The target is a eukaryotic ADP-ribosylation factor, a small GTPase involved in membrane traffic. The site spans its N-terminal helix, part of its C-terminal helix and nearby strand and loop residues.

Target sequence: MGNFASLFSKLFGKKEMRILMVGLDAAGKTTILYKLKLGEIVTTIPTIGFNVETVEYKNISFTVWDVGGQDKIRPLWRHYFQNTQGLIFVVDSNDRERVGEAKEELMRMLAEDELRDAVLLVFANKQDLPNAMNAAELTDKLALHSLRHRNWYIQATCATTGDGLYEGLDWLSSQLRNAK

Starting binder, a three-helix minibinder: PPPMSADEARFTAYLFIRRIAQSGGEKARLLDREDWDYLEDAARTARDQGRPGAEELLRDVRRYRQ

The predicted pose of the binder on its target:
Amino acid sequence: MGNFASLFSKLFGKKEMRILMVGLDAAGKTTILYKLKLGEIVTTIPTIGFNVETVEYKNISFTVWDVGGQDKIRPLWRHYFQNTQGLIFVVDSNDRERVGEAKEELMRMLAEDELRDAVLLVFANKQDLPNAMNAAELTDKLALHSLRHRNWYIQATCATTGDGLYEGLDWLSSQLRNAK
Amino acid sequence: PPPMSADEARFTAYLFIRRIAQSGGEKARLLDREDWDYLEDAARTARDQGRPGAEELLRDVRRYRQ
């Protein structure tokens, strides 16, 4: 009776919660998973070259992959969009060269019908670096204020120290009841 | 020692107490004694391992438990 699955069922009314965490390569997604220590990371390598890391912690599935580059494999991503309640988009705050690419990939993800109801958490990662874009600059560069009918939040993080990670997850968890 | 790491324990407590708080406390009555023992143990584990915010988290759990 007193276990994660029991509490989840009683408080959320669902047996499963799916959260996607995406971003360009090298944004720090795997480091975030290890720092959170939410469960054992299982890498799934499909035969057609689409790498996905999955962490299953009881009733919650975190599914992680790199966005960008390969348009031919994007249809495979749709399998993971179904029943997704939250989207975490991880940005390398120090990579000014690729922030435009990150914006394009974020907007392509948000255009997916299956993600229409997902809340958006942006991790502005690598804030420990001296020239990193702050959250206000990234909000502008990613055009987050242009989003209509989307609950979003941007959280400054440093995945290597863990700074900001649980604050972002706290916001995310506060939004996860919109399915009623 | 509990099966959860300190980080897992903190996240678990955050997830569930936030859901209860969002209901204004009404969902607290859905939990039986064993549910509350589990949730308080998670918050206590996070507090005992020094995780940020865990003291407030444990106080919140105890507040809604009564």

Every structure and binding outcome here is computed, not measured. Mutations are always in the binder, and each is made on the current lead, the best design so far.

## Mutant 1

Is predicted binding impaired by Phe11→Trp? In helix 1, Phe11 rests on target Ile60, Tyr166 and Leu169.

Result: Not at all; it is greatly enhanced, and this becomes the lead. Tryptophan keeps those contacts, adds target Tyr57 and Asp170, and hydrogen-bonds to Ser173 and the Leu169 backbone. Its larger ring and NH donor probably both contribute.

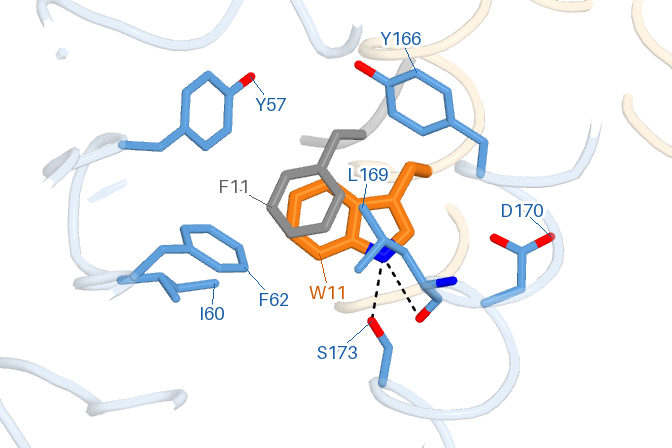
Phe11→Trp near target Tyr57, Tyr166 and Ser173, with the old side chain gray, the new orange and target residues blue. In every panel, a dashed line is a polar contact in that particular model; the text goes by what most predictions agree on, which may be fewer bonds.

## Mutant 2

Does Leu15→Tyr/Phe16→Ala/Lys27→Leu improve binding? Leu15 touches target Phe4, Phe12 and Ser173; Phe16 meets Phe4, Leu7, Phe8, Leu11 and Phe12; Lys27, in helix 2, touches Leu11.

Result: No, predicted binding is far worse, with no reliable pose. Removing the central ring is a plausible cause, though untested alone.

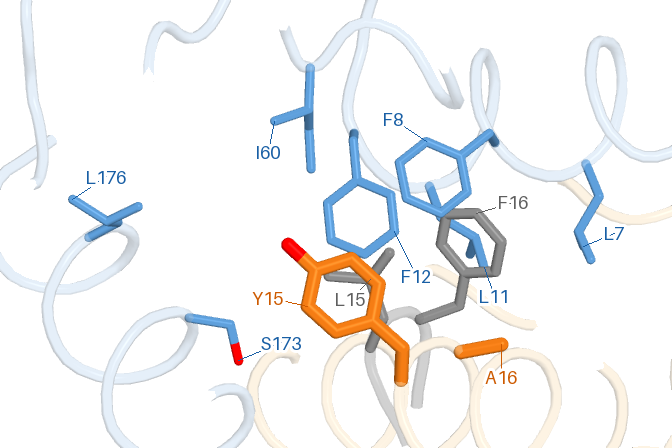
Leu15→Tyr/Phe16→Ala beside target Phe8, Leu11 and Phe12.

## Mutant 3

Does Arg10→Leu hurt or help? This helix 1 arginine forms a salt bridge with target Asp170.

Result: It hurts predicted binding. Leucine finds no steady partner, and binder Tyr14 also loses target Asp170. An uncharged side chain probably suits this acidic patch poorly.

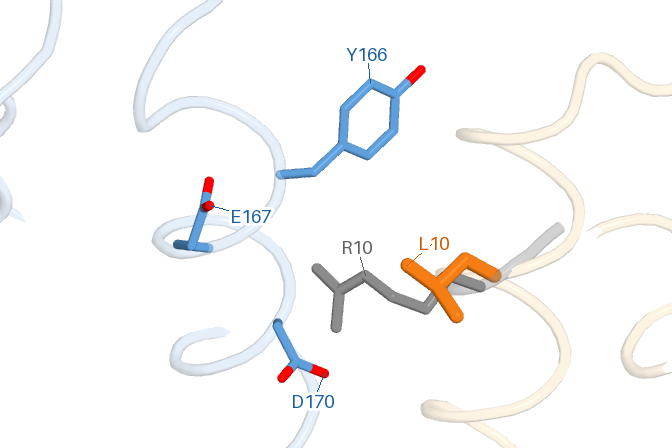
Arg10→Leu beside target Glu167 and Asp170.

## Mutant 4

Is binding impaired by Trp11→Tyr/Asp35→Val? Trp11 lies among target Tyr57, Tyr166 and Leu169. Asp35, in helix 3, hydrogen-bonds to target Ser6 and pairs with Lys10.

Result: Yes, severely in the prediction, which settles on no clear pose. Either the smaller ring or the lost charge could be responsible.

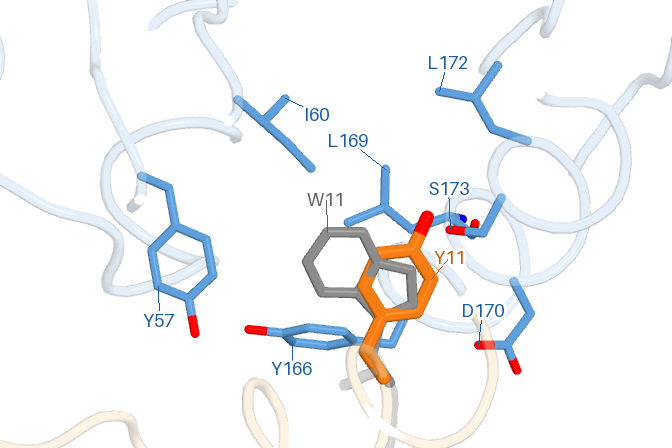
Trp11→Tyr, overlaid on the lead's pose, near target Tyr57, Tyr166 and Ser173.

## Mutant 5

Does Tyr38→Lys strengthen binding? From helix 3, Tyr38 covers target Asn3, Phe4 and Leu7.

Result: No, modelled binding falls sharply and the pose becomes uncertain. A flexible, charged chain is probably a poor cover for this largely nonpolar surface.

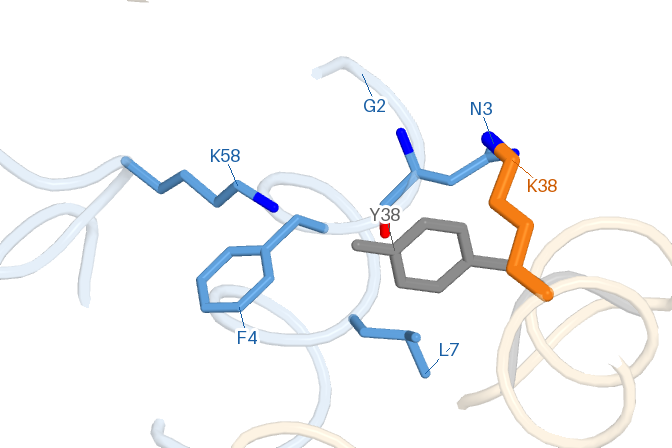
Tyr38→Lys, overlaid on the lead's pose, near target Asn3, Phe4 and Leu7.

## Mutant 6

Does Arg19→Phe hurt or help? In helix 1, Arg19 touches target Leu11 and Phe12 and hydrogen-bonds to Asn178 and the Leu11 backbone.

Result: It hurts predicted binding badly, leaving no dependable pose. A rigid ring may not fit where arginine can bend.

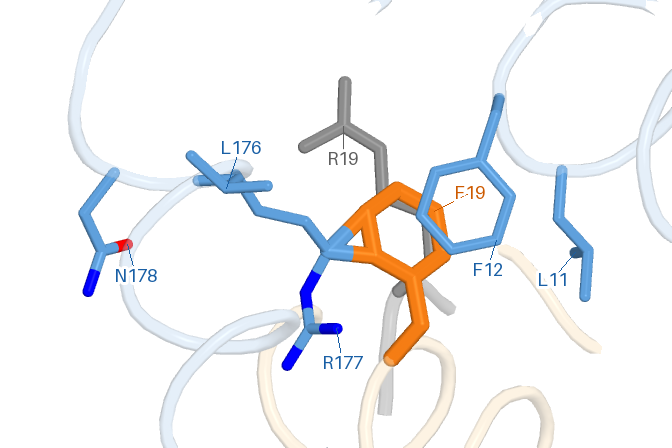
Arg19→Phe beside target Leu11, Phe12 and Asn178.

## Mutant 7

Is binding impaired by Thr12→Trp/Phe16→Asp/Arg19→His? Along helix 1, Thr12 touches target Phe4, Phe16 meets the N-terminal hydrophobic face, and Arg19 reaches Leu11 and Phe12.

Result: Yes, computed binding is far weaker, without a convincing pose. Burying aspartate among hydrophobic residues should be costly, though both new rings could also clash.

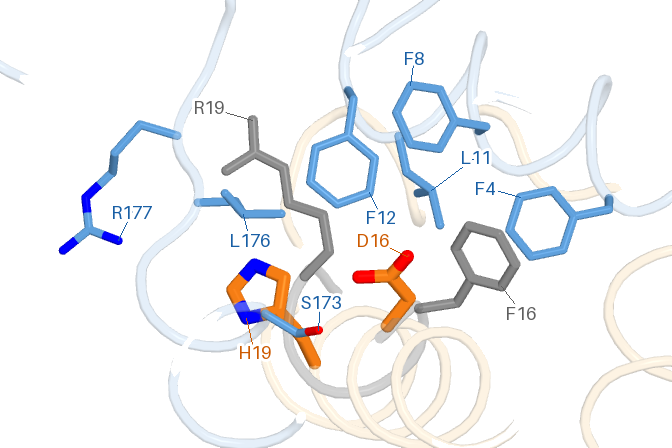
Phe16→Asp/Arg19→His, overlaid on the lead's pose, near target Phe8, Leu11 and Phe12.

## Mutant 8

Does Arg10→Tyr/Thr12→Phe/Tyr14→Phe improve binding? Arg10 and Tyr14 contact target Asp170, while Thr12 touches Phe4.

Result: No, predicted binding is much worse, and no trustworthy pose emerges. Lost charge pairing or crowding at position 12 might explain it.

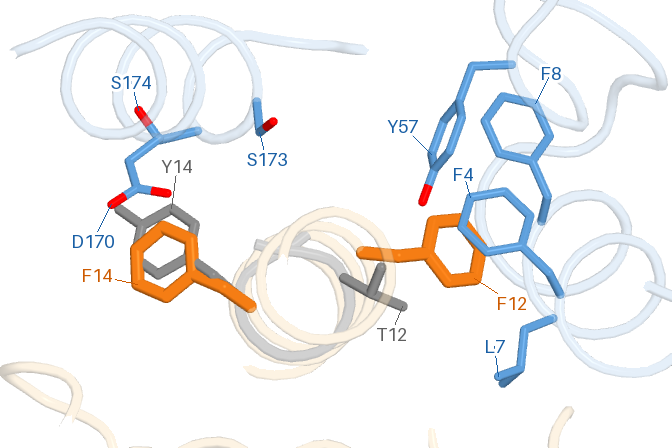
Thr12→Phe/Tyr14→Phe, overlaid on the lead's pose, near target Phe4 and Asp170.

## Mutant 9

Does Leu31→Ala hurt or help? From the loop before helix 3, Leu31 contacts target Leu7 and Leu11.

Result: It hurts greatly in the model, and the placement becomes unreliable. Alanine is probably too short to reach those leucines.

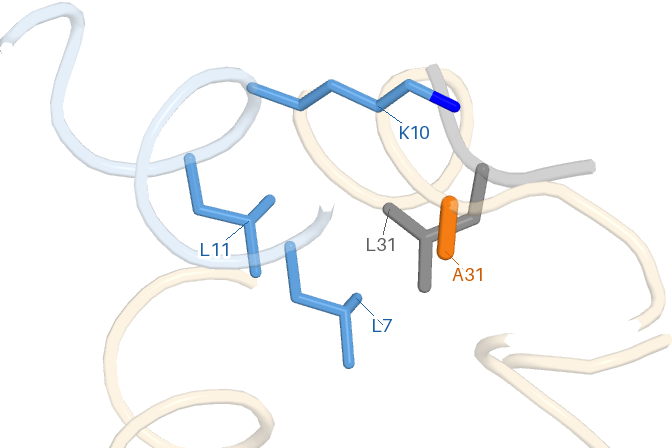
Leu31→Ala, overlaid on the lead's pose, near target Leu7 and Leu11.

## Mutant 10

Is binding impaired by Leu15→Met/Asp35→Asn/Tyr38→Asp? Leu15 touches target Phe4 and Phe12, Asp35 engages Ser6 and Lys10, and Tyr38 covers Phe4 and Leu7.

Result: Yes, predicted binding drops steeply, with no firm pose. Losing both a salt bridge and a ring may contribute, but the effects cannot be separated.

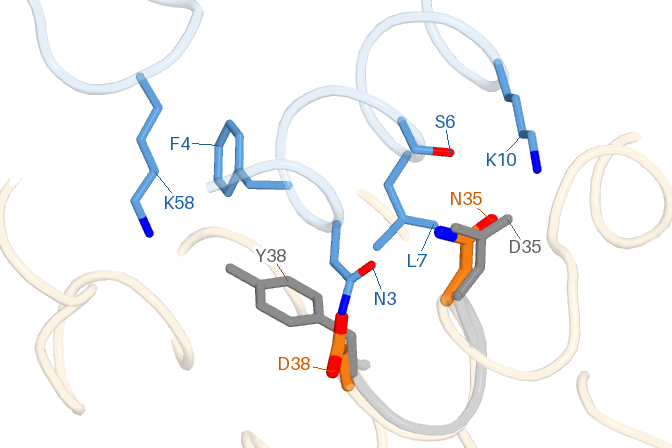
Asp35→Asn/Tyr38→Asp, overlaid on the lead's pose, near target Phe4, Ser6 and Lys10.

## Mutant 11

Does Arg10→Tyr/Trp11→Phe/Tyr38→Phe strengthen binding? Arg10 pairs with target Asp170, Trp11 hydrogen-bonds to Ser173, and Tyr38 lies on Asn3, Phe4 and Leu7.

Result: No, it is predicted to bind far worse, in a different pose. Phe11 moves to target Phe50 and Leu76, Tyr10 grazes Pro46 and Ile48, and Phe38 keeps Asn3 and Leu7. Helix 1 may have lost its grip on the C-terminal helix.

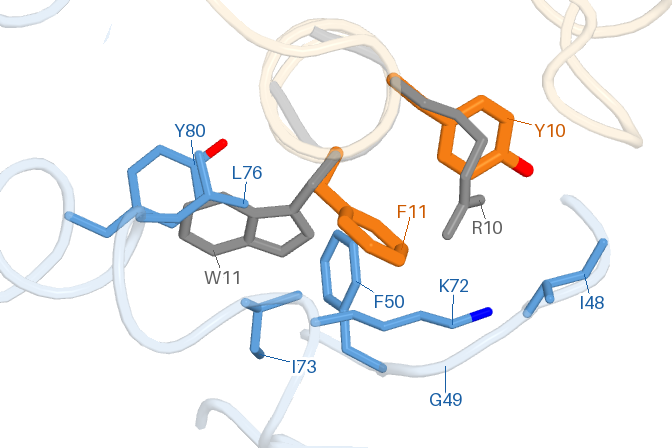
Arg10→Tyr/Trp11→Phe, with the old binder overlaid on the new pose, near target Ile48, Phe50 and Leu76.

## Mutant 12

Does Thr12→Met/Asp35→Gln hurt or help? Thr12 touches target Phe4, and Asp35 engages Ser6, Leu7 and Lys10.

Result: It hurts modelled binding heavily, leaving the pose unresolved. Glutamine cannot form the salt bridge, and methionine may crowd the interface.

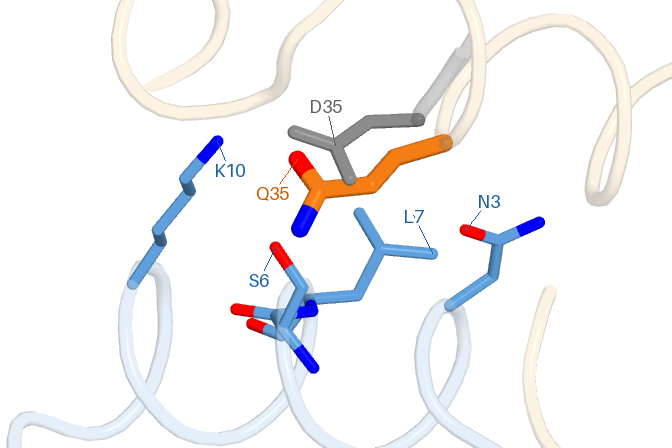
Asp35→Gln, overlaid on the lead's pose, near target Ser6 and Lys10.

## Mutant 13

Is binding impaired by Asp7→Asn/Phe16→Leu? Early in helix 1, Asp7 touches target Tyr166; Phe16 sits on the N-terminal hydrophobic face.

Result: Yes, the prediction is far poorer, with no credible pose. Leucine may underfill the ring's space, though the lost charge could also matter.

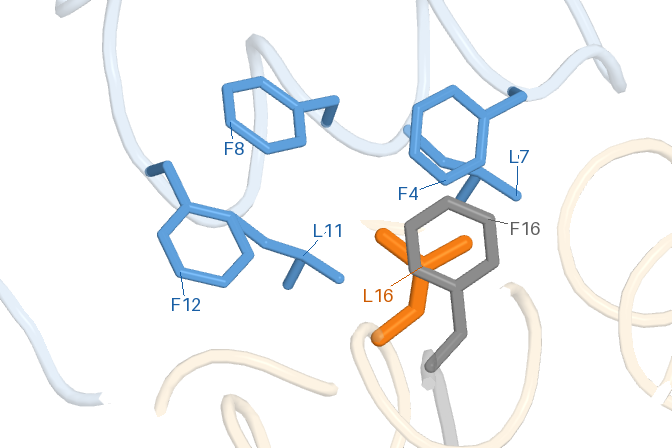
Phe16→Leu among target Phe4, Leu7, Phe8, Leu11 and Phe12.

## Mutant 14

Does Tyr14→Arg/Glu34→Ser improve binding? Tyr14 rests on target Asp170, while Glu34, in helix 3, has no steady partner.

Result: Yes, predicted binding goes up, making this the current lead. Arg14 forms a salt bridge with target Asp170, and binder Arg10 switches to Glu167. Ser34 touches target Met1 and hydrogen-bonds to the Gly2 backbone. Either mutation could account for the gain.

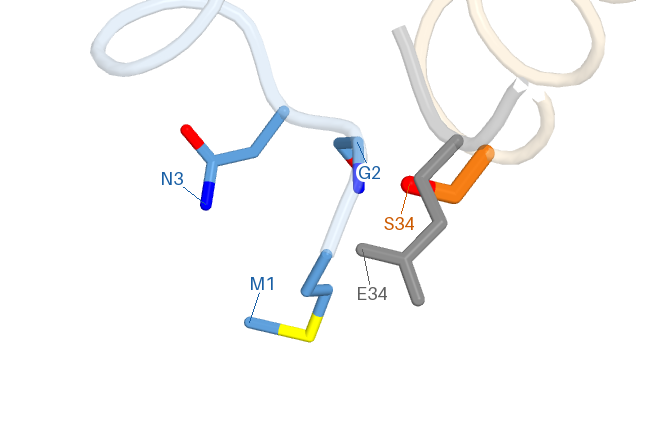
Glu34→Ser beside target Met1, Gly2 and Asn3.

## Mutant 15

Does Tyr38→Gln hurt or help? Tyr38 now covers target Gly2, Asn3, Phe4 and Leu7.

Result: It hurts predicted binding greatly, despite some new contacts elsewhere. Glutamine retains only target Phe4, which binder Trp11 and Leu15 both lose. The ring may hold this segment in place for its neighbors.

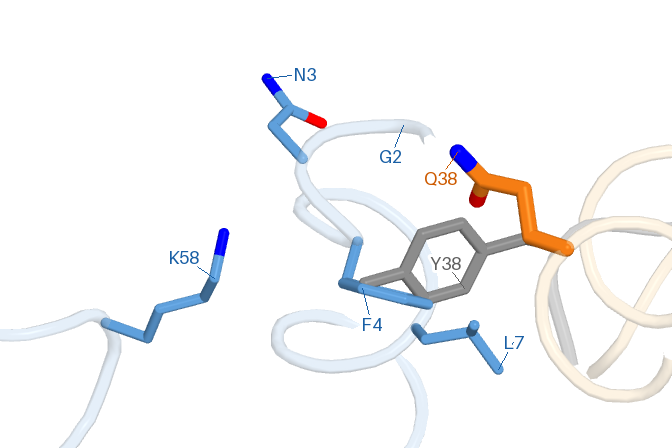
Tyr38→Gln beside target Gly2, Asn3, Phe4 and Leu7.

## Mutant 16

Is binding impaired by Trp11→Leu? Trp11 now reaches from target Phe4 across Tyr57 and Ile60 to the C-terminal helix.

Result: Yes, computed binding is far weaker. Leucine touches only target Leu169 and Asp170 and makes neither hydrogen bond. It seems too small to span the pocket.

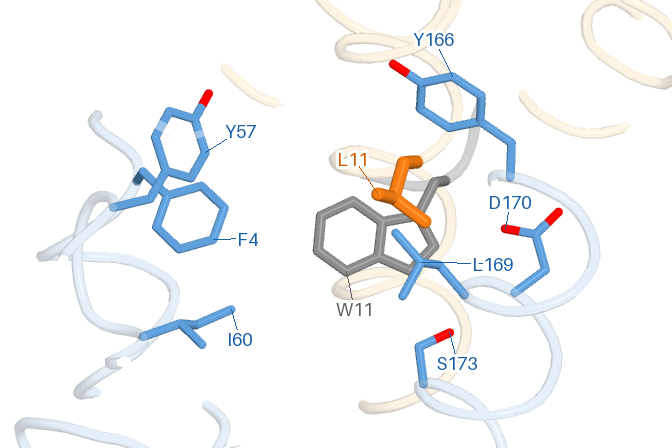
Trp11→Leu among target Tyr57, Leu169, Asp170 and Ser173.

## Mutant 17

Does Trp11→Phe/Tyr38→Phe strengthen binding? Trp11 fills its pocket and hydrogen-bonds to target Ser173, while Tyr38 covers Gly2, Asn3, Phe4 and Leu7.

Result: No, it is predicted to bind worse. Phe11 keeps only target Tyr166, Leu169 and Asp170, and Phe38 loses Gly2. Given mutant 1, losing tryptophan is the likelier cause.

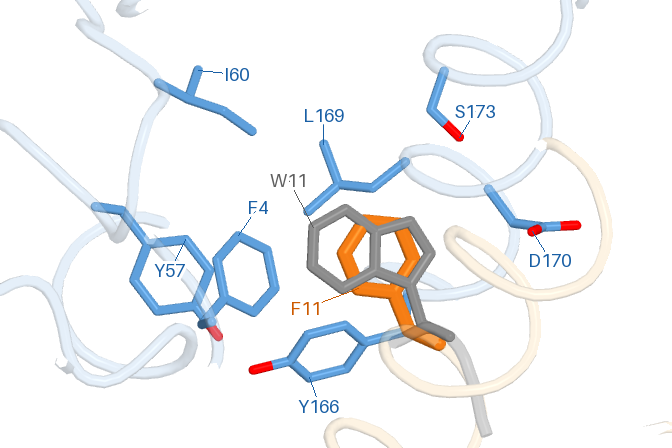
Trp11→Phe among target Tyr166, Leu169 and Ser173.

## Mutant 18

Does Leu15→Ile/Arg19→Ala/Ile20→Leu hurt or help? In helix 1, Leu15 touches target Phe4, Phe8 and Phe12; Arg19 touches Phe12 and hydrogen-bonds to the Leu11 backbone; Ile20 rests on Leu11.

Result: It helps predicted binding, and all three mutations are kept. Ile15 trades target Phe8 for Ser173, Ala19 still touches Leu11 and Phe12, and Leu20 keeps Leu11. Binder Lys27 takes over the backbone hydrogen bond. The helices may fit more snugly, but no mutation can be credited alone.

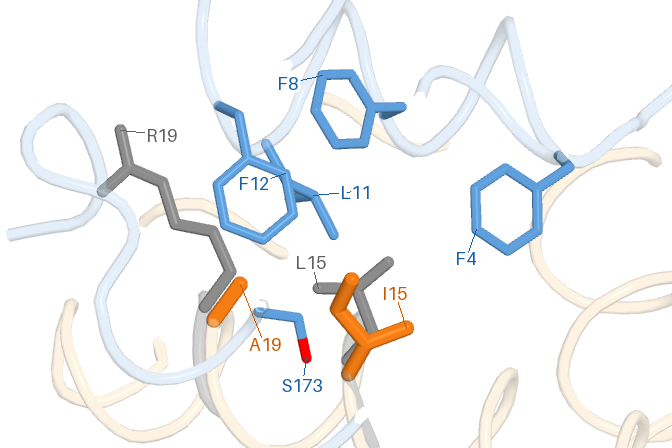
Leu15→Ile/Arg19→Ala near target Phe4, Leu11, Phe12 and Ser173.

## What the target wants

The best design carries Phe11→Trp/Tyr14→Arg/Leu15→Ile/Arg19→Ala/Ile20→Leu/Glu34→Ser. It has a confident modelled interface and is predicted to bind far better than the start.

Final binder: PPPMSADEARWTARIFIRALAQSGGEKARLLDRSDWDYLEDAARTARDQGRPGAEELLRDVRRYRQ

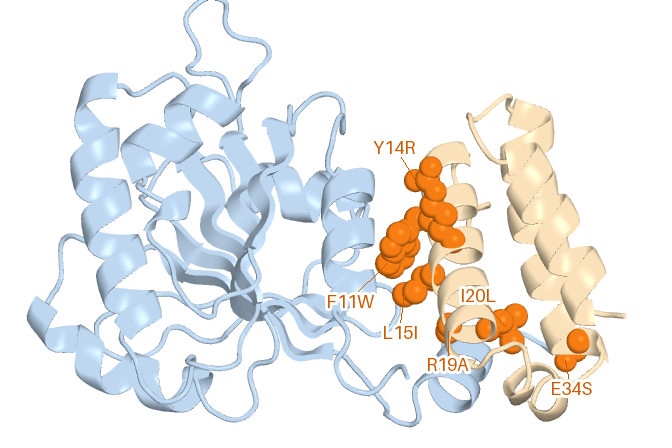
The final complex, target pale blue and binder pale orange, with side chains that differ from the start as orange spheres.

The predictions favor tryptophan at binder position 11, spanning the pocket around target Tyr57, Ile60, Tyr166 and Leu169 and hydrogen-bonding to Ser173. They favor covering the target's hydrophobic N-terminal helix with rings at 16 and 38, aliphatic side chains at 15, 20 and 31, and a small residue at 19.

At the edges, they favor complementary charges: binder Asp32 and Asp35 against target Lys10, and arginines near the acidic Glu167 and Asp170. In the final model, binder Arg18 makes the salt bridge to target Asp170, while Arg10 and Arg14 show no steady contact.

The predictions argue against shrinking positions 11 or 31, placing lysine or glutamine at 38, phenylalanine at 19 or leucine at 10. Enlarging Thr12 and replacing Phe16 or Asp35 also look unfavorable, though these were tested only in combinations.